# Tuning a nanobody against acylphosphatase

The target is acylphosphatase from Leptospira interrogans serogroup Icterohaemorrhagiae serovar copenhageni.

Target sequence: MGSKNNSRAKILVRGKVQGVGFRYYILQRAQECRLSGYTQNLPGGEVETVVEGDKMFIEDLYRAIQRGPKGSEVKEALITWEDPKGNFRTFEIKK

Starting nanobody, numbered sequentially along the chain: EVQLVESGGGLVQPGGSLRLSCAASGFDLIDYFMSWVRQAPGKGLEWIGVIYFAGRTDYNPSLKSLVTISRDNSKNTLYLQMNSLRAEDTATYYCARVRYYFQGDYLRGIDIWGQGTTVTVSS

The two are predicted to dock like this:
Amino acid sequence: MGSKNNSRAKILVRGKVQGVGFRYYILQRAQECRLSGYTQNLPGGEVETVVEGDKMFIEDLYRAIQRGPKGSEVKEALITWEDPKGNFRTFEIKK
Amino acid sequence: EVQLVESGGGLVQPGGSLRLSCAASGFDLIDYFMSWVRQAPGKGLEWIGVIYFAGRTDYNPSLKSLVTISRDNSKNTLYLQMNSLRAEDTATYYCARVRYYFQGDYLRGIDIWGQGTTVTVSS
């Protein structure tokens, strides 16, 4: 029973990643991991995810994002670790 | 219809090995955390371990050296490999789908249980 550490990451994916159910795919997985944050489509065609919670589950989410849902084609996935802010209560899809 | 069906139980001698299978239907295993749980006769439920949707595993520390959880996504089937079995490993073994993860309380978030398969370790 160790102390809980809160981590924060930004995950960016490029490729055939919009219009293929990617944000819902991320939402379901983040909810199961009890992660908080958001995912959104960016104007350049990327999908951005900002997430806080257990570092190991953020890493699991990142690996799932690299695989992507059926119908997607992930050309590039990047993860950037940031200092946690604690300003999320749930995980949501942003417009 | 969502279903989990375990198989592979039976009688095995002490020191033996056994692999249990859990066939899932109605959903894809890669979308959920999946657990194995067992119940010895007259005892409470004991969590064995979990496989996360990305393939990483965690185990009950008291069982970690005896068990391995794996899956075959193409067959939508979860496995429990058990080695060096002892009489105290006699139990009904369940696979289970985890809907919500709770650190240190994996039974709490289970939403779907299999029927169970019985393993008896006896001479």

All structures and binding effects here are computed predictions, and experiments might show something different.

## Step 1: I30Q

In a word, the predicted effect of I30Q is neutral. This replacement trades a hydrophobic side chain in CDR1 for a polar amide. Neither version is placed reliably on the target, so there are no contacts to compare. The starting design remains the parent, the best design so far.

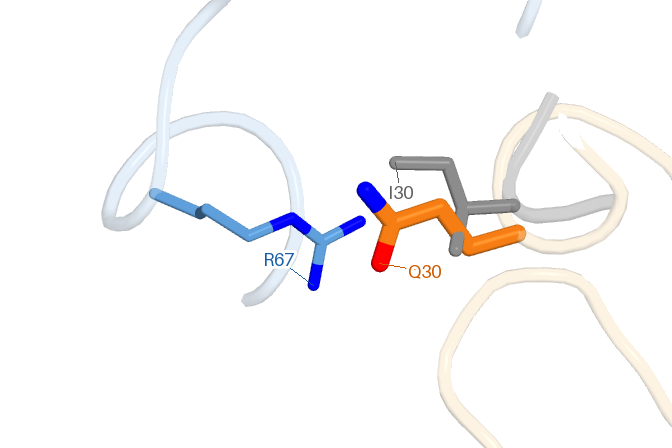
I30Q with target Arg67, showing the old side chain in gray, the new one in orange and target residues in blue. The close-ups each come from a single predicted structure, whose polar contacts are dashed; only those that persist from model to model count as bonds in the text.

## Step 2: D31N and Y101S

When you put D31N and Y101S into the binder, predicted affinity falls. CDR1 loses a negative charge and CDR3 an aromatic ring. Without a dependable binding geometry, contacts cannot explain the decline, and both replacements are dropped.

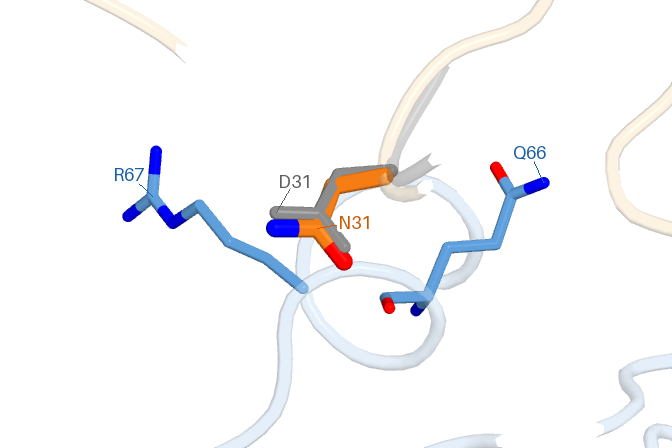
D31N with target Gln66 and Arg67, the old binder overlaid on the new pose.

## Step 3: Y101F

When Y101F is introduced into the parent, modelled binding declines. Only a hydroxyl is removed, which suggests that this group is useful in CDR3, although the uncertain placement reveals no partner for it. The binder keeps Tyr101.

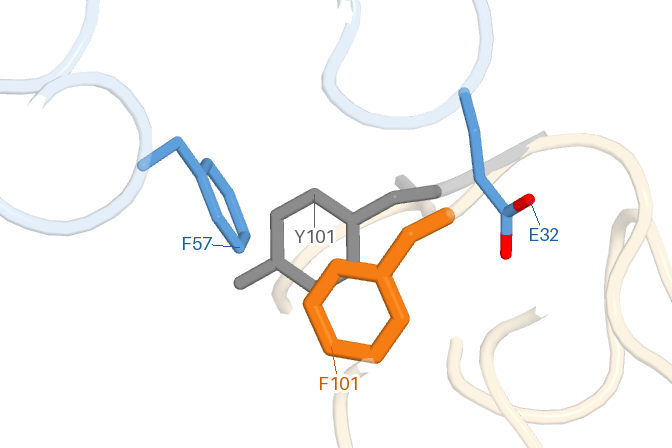
Y101F with target Glu32 and Phe57.

## Step 4: F33V, F53D and R56Y

According to the prediction, F33V, F53D and R56Y make the binder worse at holding the target. A CDR1 side chain shrinks, while CDR2 gains an acid and loses a positive charge. The complex is still too uncertain to interpret, and the parent stays.

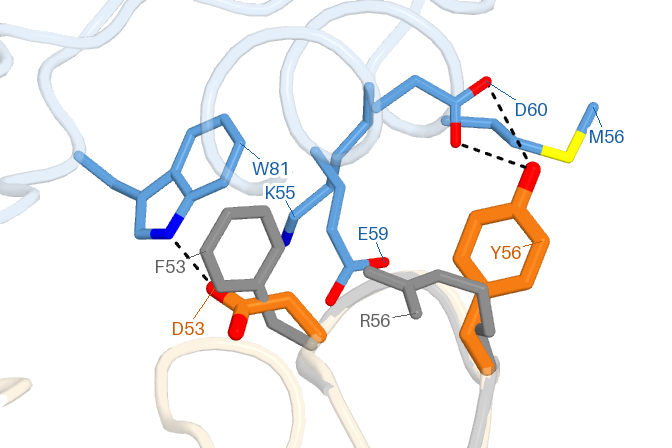
F53D and R56Y with target Met56, Glu59 and Asp60, the old binder overlaid on the new pose.

## Step 5: Y100T and F102W

With Y100T and F102W, the computed interaction is slightly undermined. One CDR3 ring gives way to a small polar group and another grows larger. No trustworthy contacts account for the difference, and the pair is set aside.

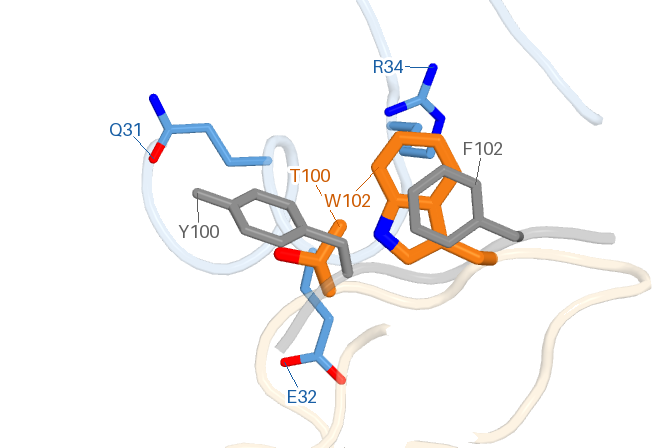
Y100T and F102W with target Gln31, Glu32 and Arg34.

## Step 6: V98R and Y100S

Summed up in a word, the prediction for V98R and Y100S is neutral. Adding a positive charge and removing a ring in CDR3 leaves the binder's placement unresolved. The parent is unchanged.

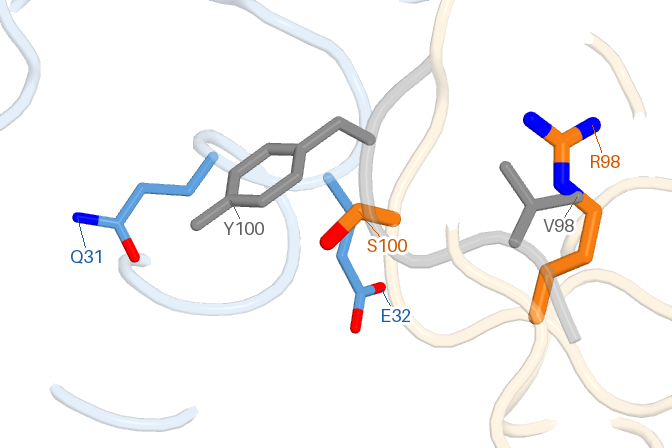
V98R and Y100S with target Gln31 and Glu32.

## Step 7: I30E, Y32R and F102Q

When you put I30E, Y32R and F102Q into the binder, predicted affinity rises slightly, and this becomes the parent.

A credible complex now appears. In CDR1, Glu30 lies against target Arg67 and forms a salt bridge with it, while binder Arg32 pairs with target Glu32. In CDR3, Gln102 only grazes target Arg34. Complementary charges may help orient the binder, but the effects of the three replacements cannot be separated.

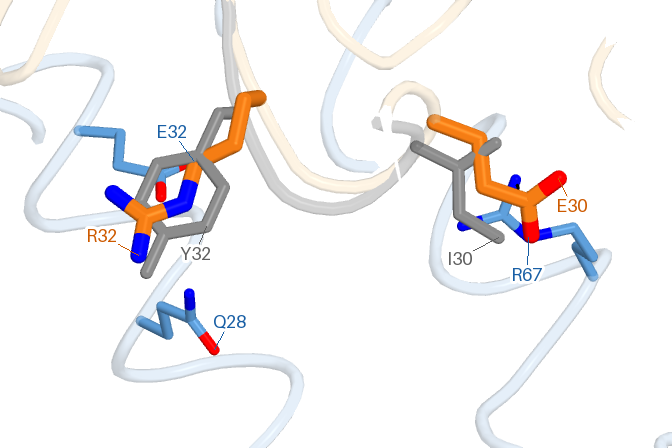
I30E and Y32R with target Gln28, Glu32 and Arg67.

## Step 8: F33H and Q102Y

When F33H and Q102Y are introduced into the parent, modelled binding improves greatly. Both are carried forward.

In CDR1, Phe33 rests against target Glu32, Cys33 and Phe57, whereas the smaller, more polar His33 just brushes the first two. In CDR3, Tyr102 packs against target Arg34, which glutamine hardly reaches, and binder Tyr100 shifts from that arginine to target Gln31. A ring offers arginine a broad surface to lie on, and histidine may suit the nearby acid better than phenylalanine does. Either or both could underlie the gain.

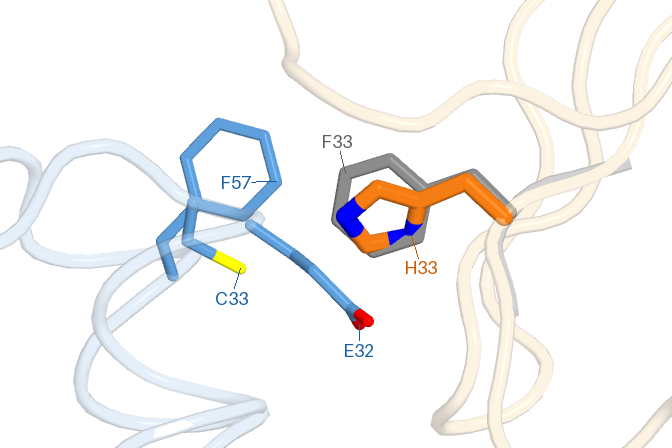
F33H with target Glu32, Cys33 and Phe57.

## Step 9: R32A, F53Y and Y102F

According to the prediction, R32A, F53Y and Y102F make the binder far worse at holding the target. It no longer docks convincingly, and the parent stays.

Alanine cannot keep the salt bridge to target Glu32, and the ring beside target Arg34 loses its hydroxyl. In the parent's CDR2, Phe53 nestles among the target's helical residues Arg29, Cys33, Asp60 and Ala64, where an added hydroxyl might not fit.

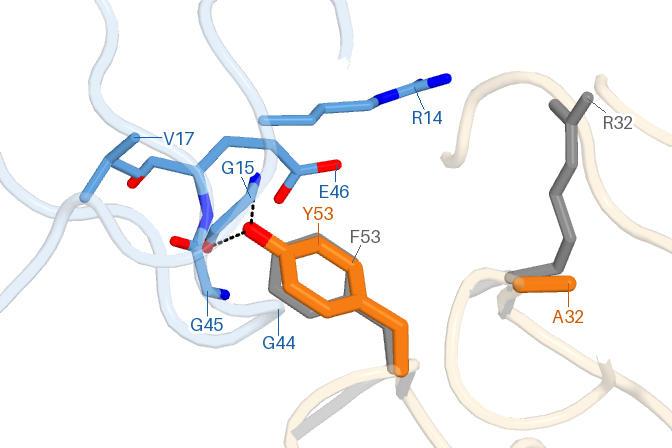
F53Y and R32A with target Arg14, Val17 and Glu46, the old binder overlaid on the new pose.

## Step 10: F53R and Y102D

Due to F53R and Y102D, the predicted interaction is severely undermined. Charged groups replace the rings that meet the target's helices and its Arg34, and the binder's position becomes uncertain. Aspartate could in principle pair with that arginine, but any such attraction seems insufficient to offset the lost packing. Neither replacement is kept.

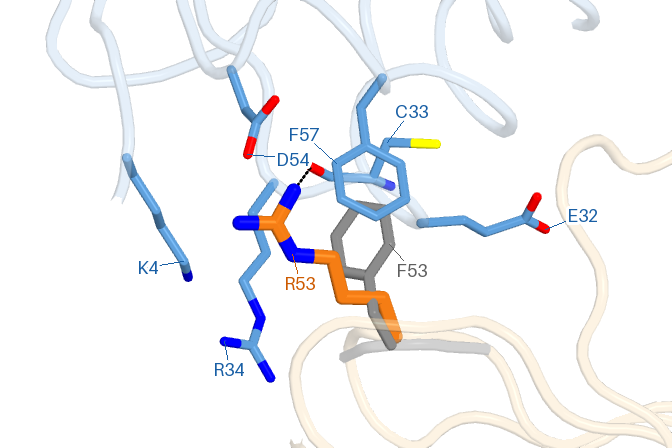
F53R with target Glu32, Cys33, Arg34 and Phe57, the old binder overlaid on the new pose.

## Step 11: F53W, Y100N and Y101Q

In two words, the prediction for F53W, Y100N and Y101Q is much worse. The variant has no reliable placement and is discarded.

In the parent, Tyr100 leans on target Gln31, while Tyr101 meets target Phe57 and shares a backbone-to-backbone hydrogen bond with target Glu32. The amides remove aromatic surface, and tryptophan may be too bulky for the space binder Phe53 occupies.

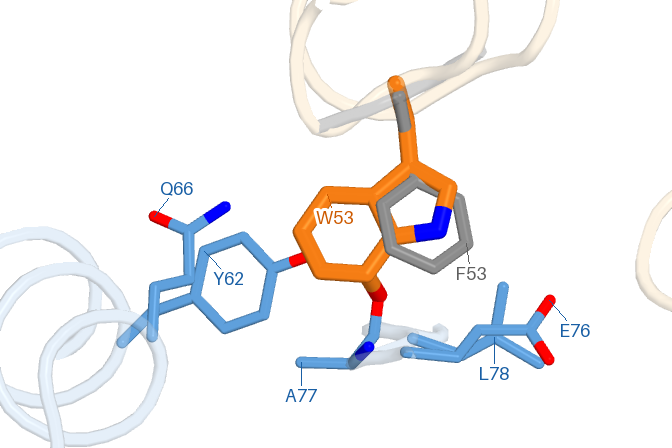
F53W with target Tyr62, Gln66 and Leu78, the old binder overlaid on the new pose.

## Step 12: R56H and Y101I

When you put R56H and Y101I into the binder, expected affinity falls sharply. The complex becomes poorly defined, so the parent stands.

Arg56 in CDR2 lies along target Met56 and forms a salt bridge with Asp60, despite the like charge of target Arg63 nearby. Histidine, shorter and mostly neutral, would ease that repulsion but probably forfeit the bridge. Isoleucine at binder position 101 offers no ring to target Phe57.

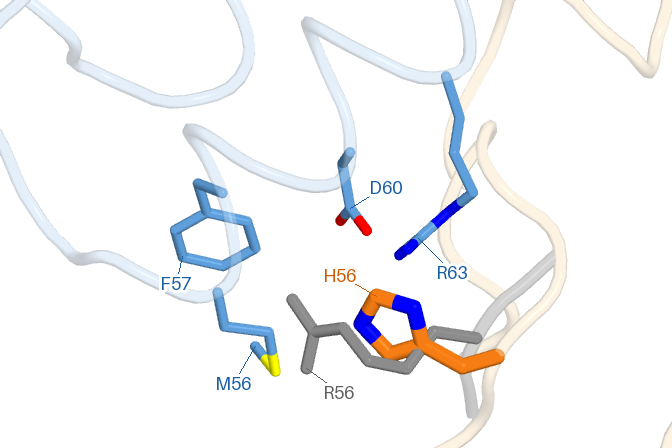
R56H with target Met56, Phe57, Asp60 and Arg63.

## Step 13: Y101D and Y102M

When Y101D and Y102M are introduced into the parent, computed binding declines steeply, and both are rejected.

Binder Asp101 makes a backbone hydrogen bond to target Arg34, but the tyrosine's links to target Glu32 and Phe57 are gone. Binder Met102 only skims Arg34. Elsewhere, binder Asp31, Arg32 and Phe53 lose interactions with target Arg29, Glu32 and Asp60, respectively. New contacts to target Glu32 from binder His33, Phe53 and Tyr100 apparently cannot compensate.

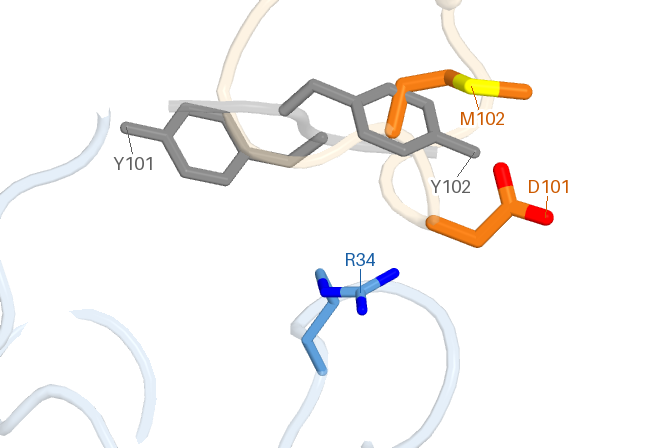
Y101D and Y102M with target Arg34, the old binder overlaid on the new pose.

## Step 14: R32Y and Y100P

According to the prediction, R32Y and Y100P leave the binder much less able to hold the target. The side chains that pair with target Glu32 and rest on Gln31 are both replaced, and no dependable complex emerges. Proline restricts the backbone and might distort CDR3 just before Tyr101 and Tyr102. The parent is retained.

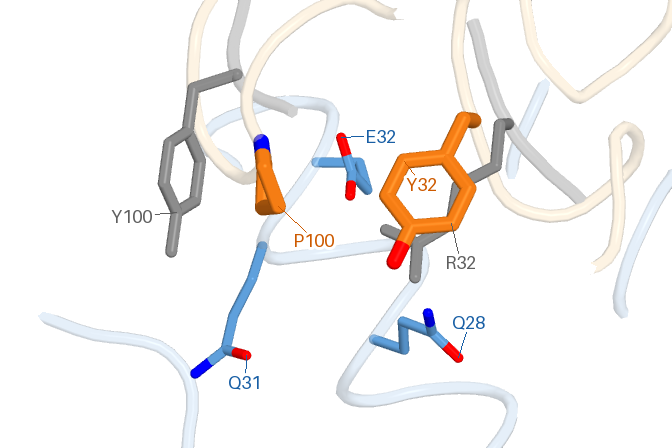
R32Y and Y100P with target Gln28, Gln31 and Glu32.

## Step 15: R32Y and Y100I

Due to R32Y and Y100I, the modelled interaction is reinforced, giving a new parent.

The restored binder Tyr32 makes only glancing contact with target Glu32, so the salt bridge is lost. Binder Ile100 packs against target Arg34, whereas the tyrosine sits on Gln31. Elsewhere, binder Asp31 gains a backbone hydrogen bond to target Arg29, binder His33 bonds to the backbone of target Glu32, and binder Phe53 extends its packing to that glutamate.

This variant differs from the previous one only at position 100, so isoleucine is clearly favored over proline there, perhaps because it preserves the loop's shape.

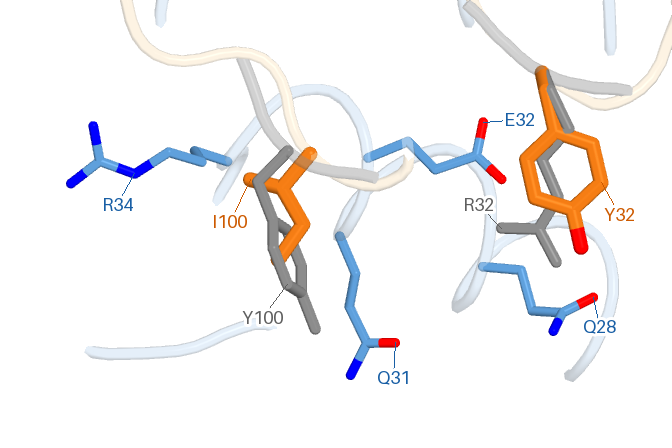
R32Y and Y100I with target Gln28, Gln31, Glu32 and Arg34.

## Step 16: D31E and R56F

Put briefly, the predicted result of D31E and R56F is far worse. The binder loses its defined placement, and neither replacement is kept.

Lengthening binder Asp31 may disturb its fit against target Arg29. Phenylalanine at binder position 56 could still meet target Met56, but cannot form a salt bridge with Asp60. Every variant lacking Arg56 fares worse, though always alongside other changes.

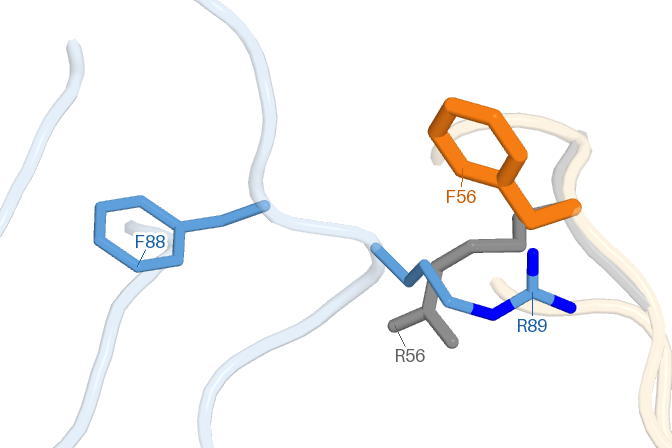
R56F with target Phe88 and Arg89, the old binder overlaid on the new pose.

## Step 17: E30I

When you put E30I into the binder, predicted affinity rises slightly, and the replacement is kept. The restored Ile30 gives up the salt bridge to target Arg67 but still rests against it. Arginine has a hydrocarbon stem as well as a charged tip, and nonpolar packing may be worth a little more here than an ion pair that must compete with water.

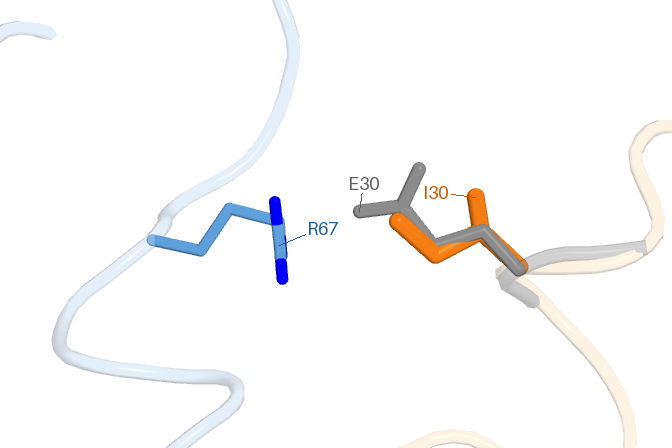
E30I with target Arg67.

## What the target wants from a binder

The best design overall comes from step 17: EVQLVESGGGLVQPGGSLRLSCAASGFDLIDYHMSWVRQAPGKGLEWIGVIYFAGRTDYNPSLKSLVTISRDNSKNTLYLQMNSLRAEDTATYYCARVRIYYQGDYLRGIDIWGQGTTVTVSS

It differs from the start only by F33H, Y100I and F102Y, yet has a confidently modelled interface and far better predicted binding.

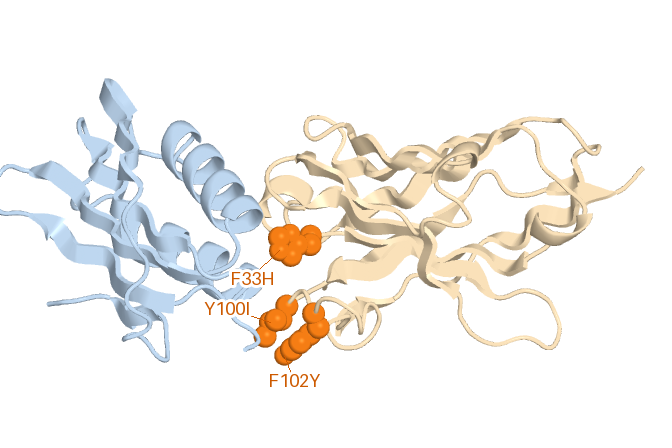
The final complex, with the target in pale blue, the binder in pale orange and side chains that differ from the start as orange spheres.

The predictions favor aromatic and aliphatic packing across a largely helical patch. In CDR2, Phe53 sits among target Arg29, Glu32, Cys33, Asp60, Leu61 and Ala64. It is flanked by Tyr52 on target Phe57 and the small Ala54 on target Asp60, while the long, positive Arg56 reaches target Met56 and Asp60.

In CDR3, the predictions favor Tyr101 against target Phe57, with its backbone bonded to target Glu32, and the hydrophobic Ile100 and aromatic Tyr102 against the target's loop residue Arg34. In CDR1, they favor nonpolar Ile30 on target Arg67, with polar Asp31 and His33 making backbone-mediated hydrogen bonds to target Arg29 and Glu32.

They disfavor designs that replace binder Phe53, Arg56 or Tyr101, strip the ring from position 102, or put proline at 100, although most of that evidence comes from combined replacements. Matching every target charge appears unnecessary: the CDR1 salt bridges accompany the first credible complex, but the best design does without them.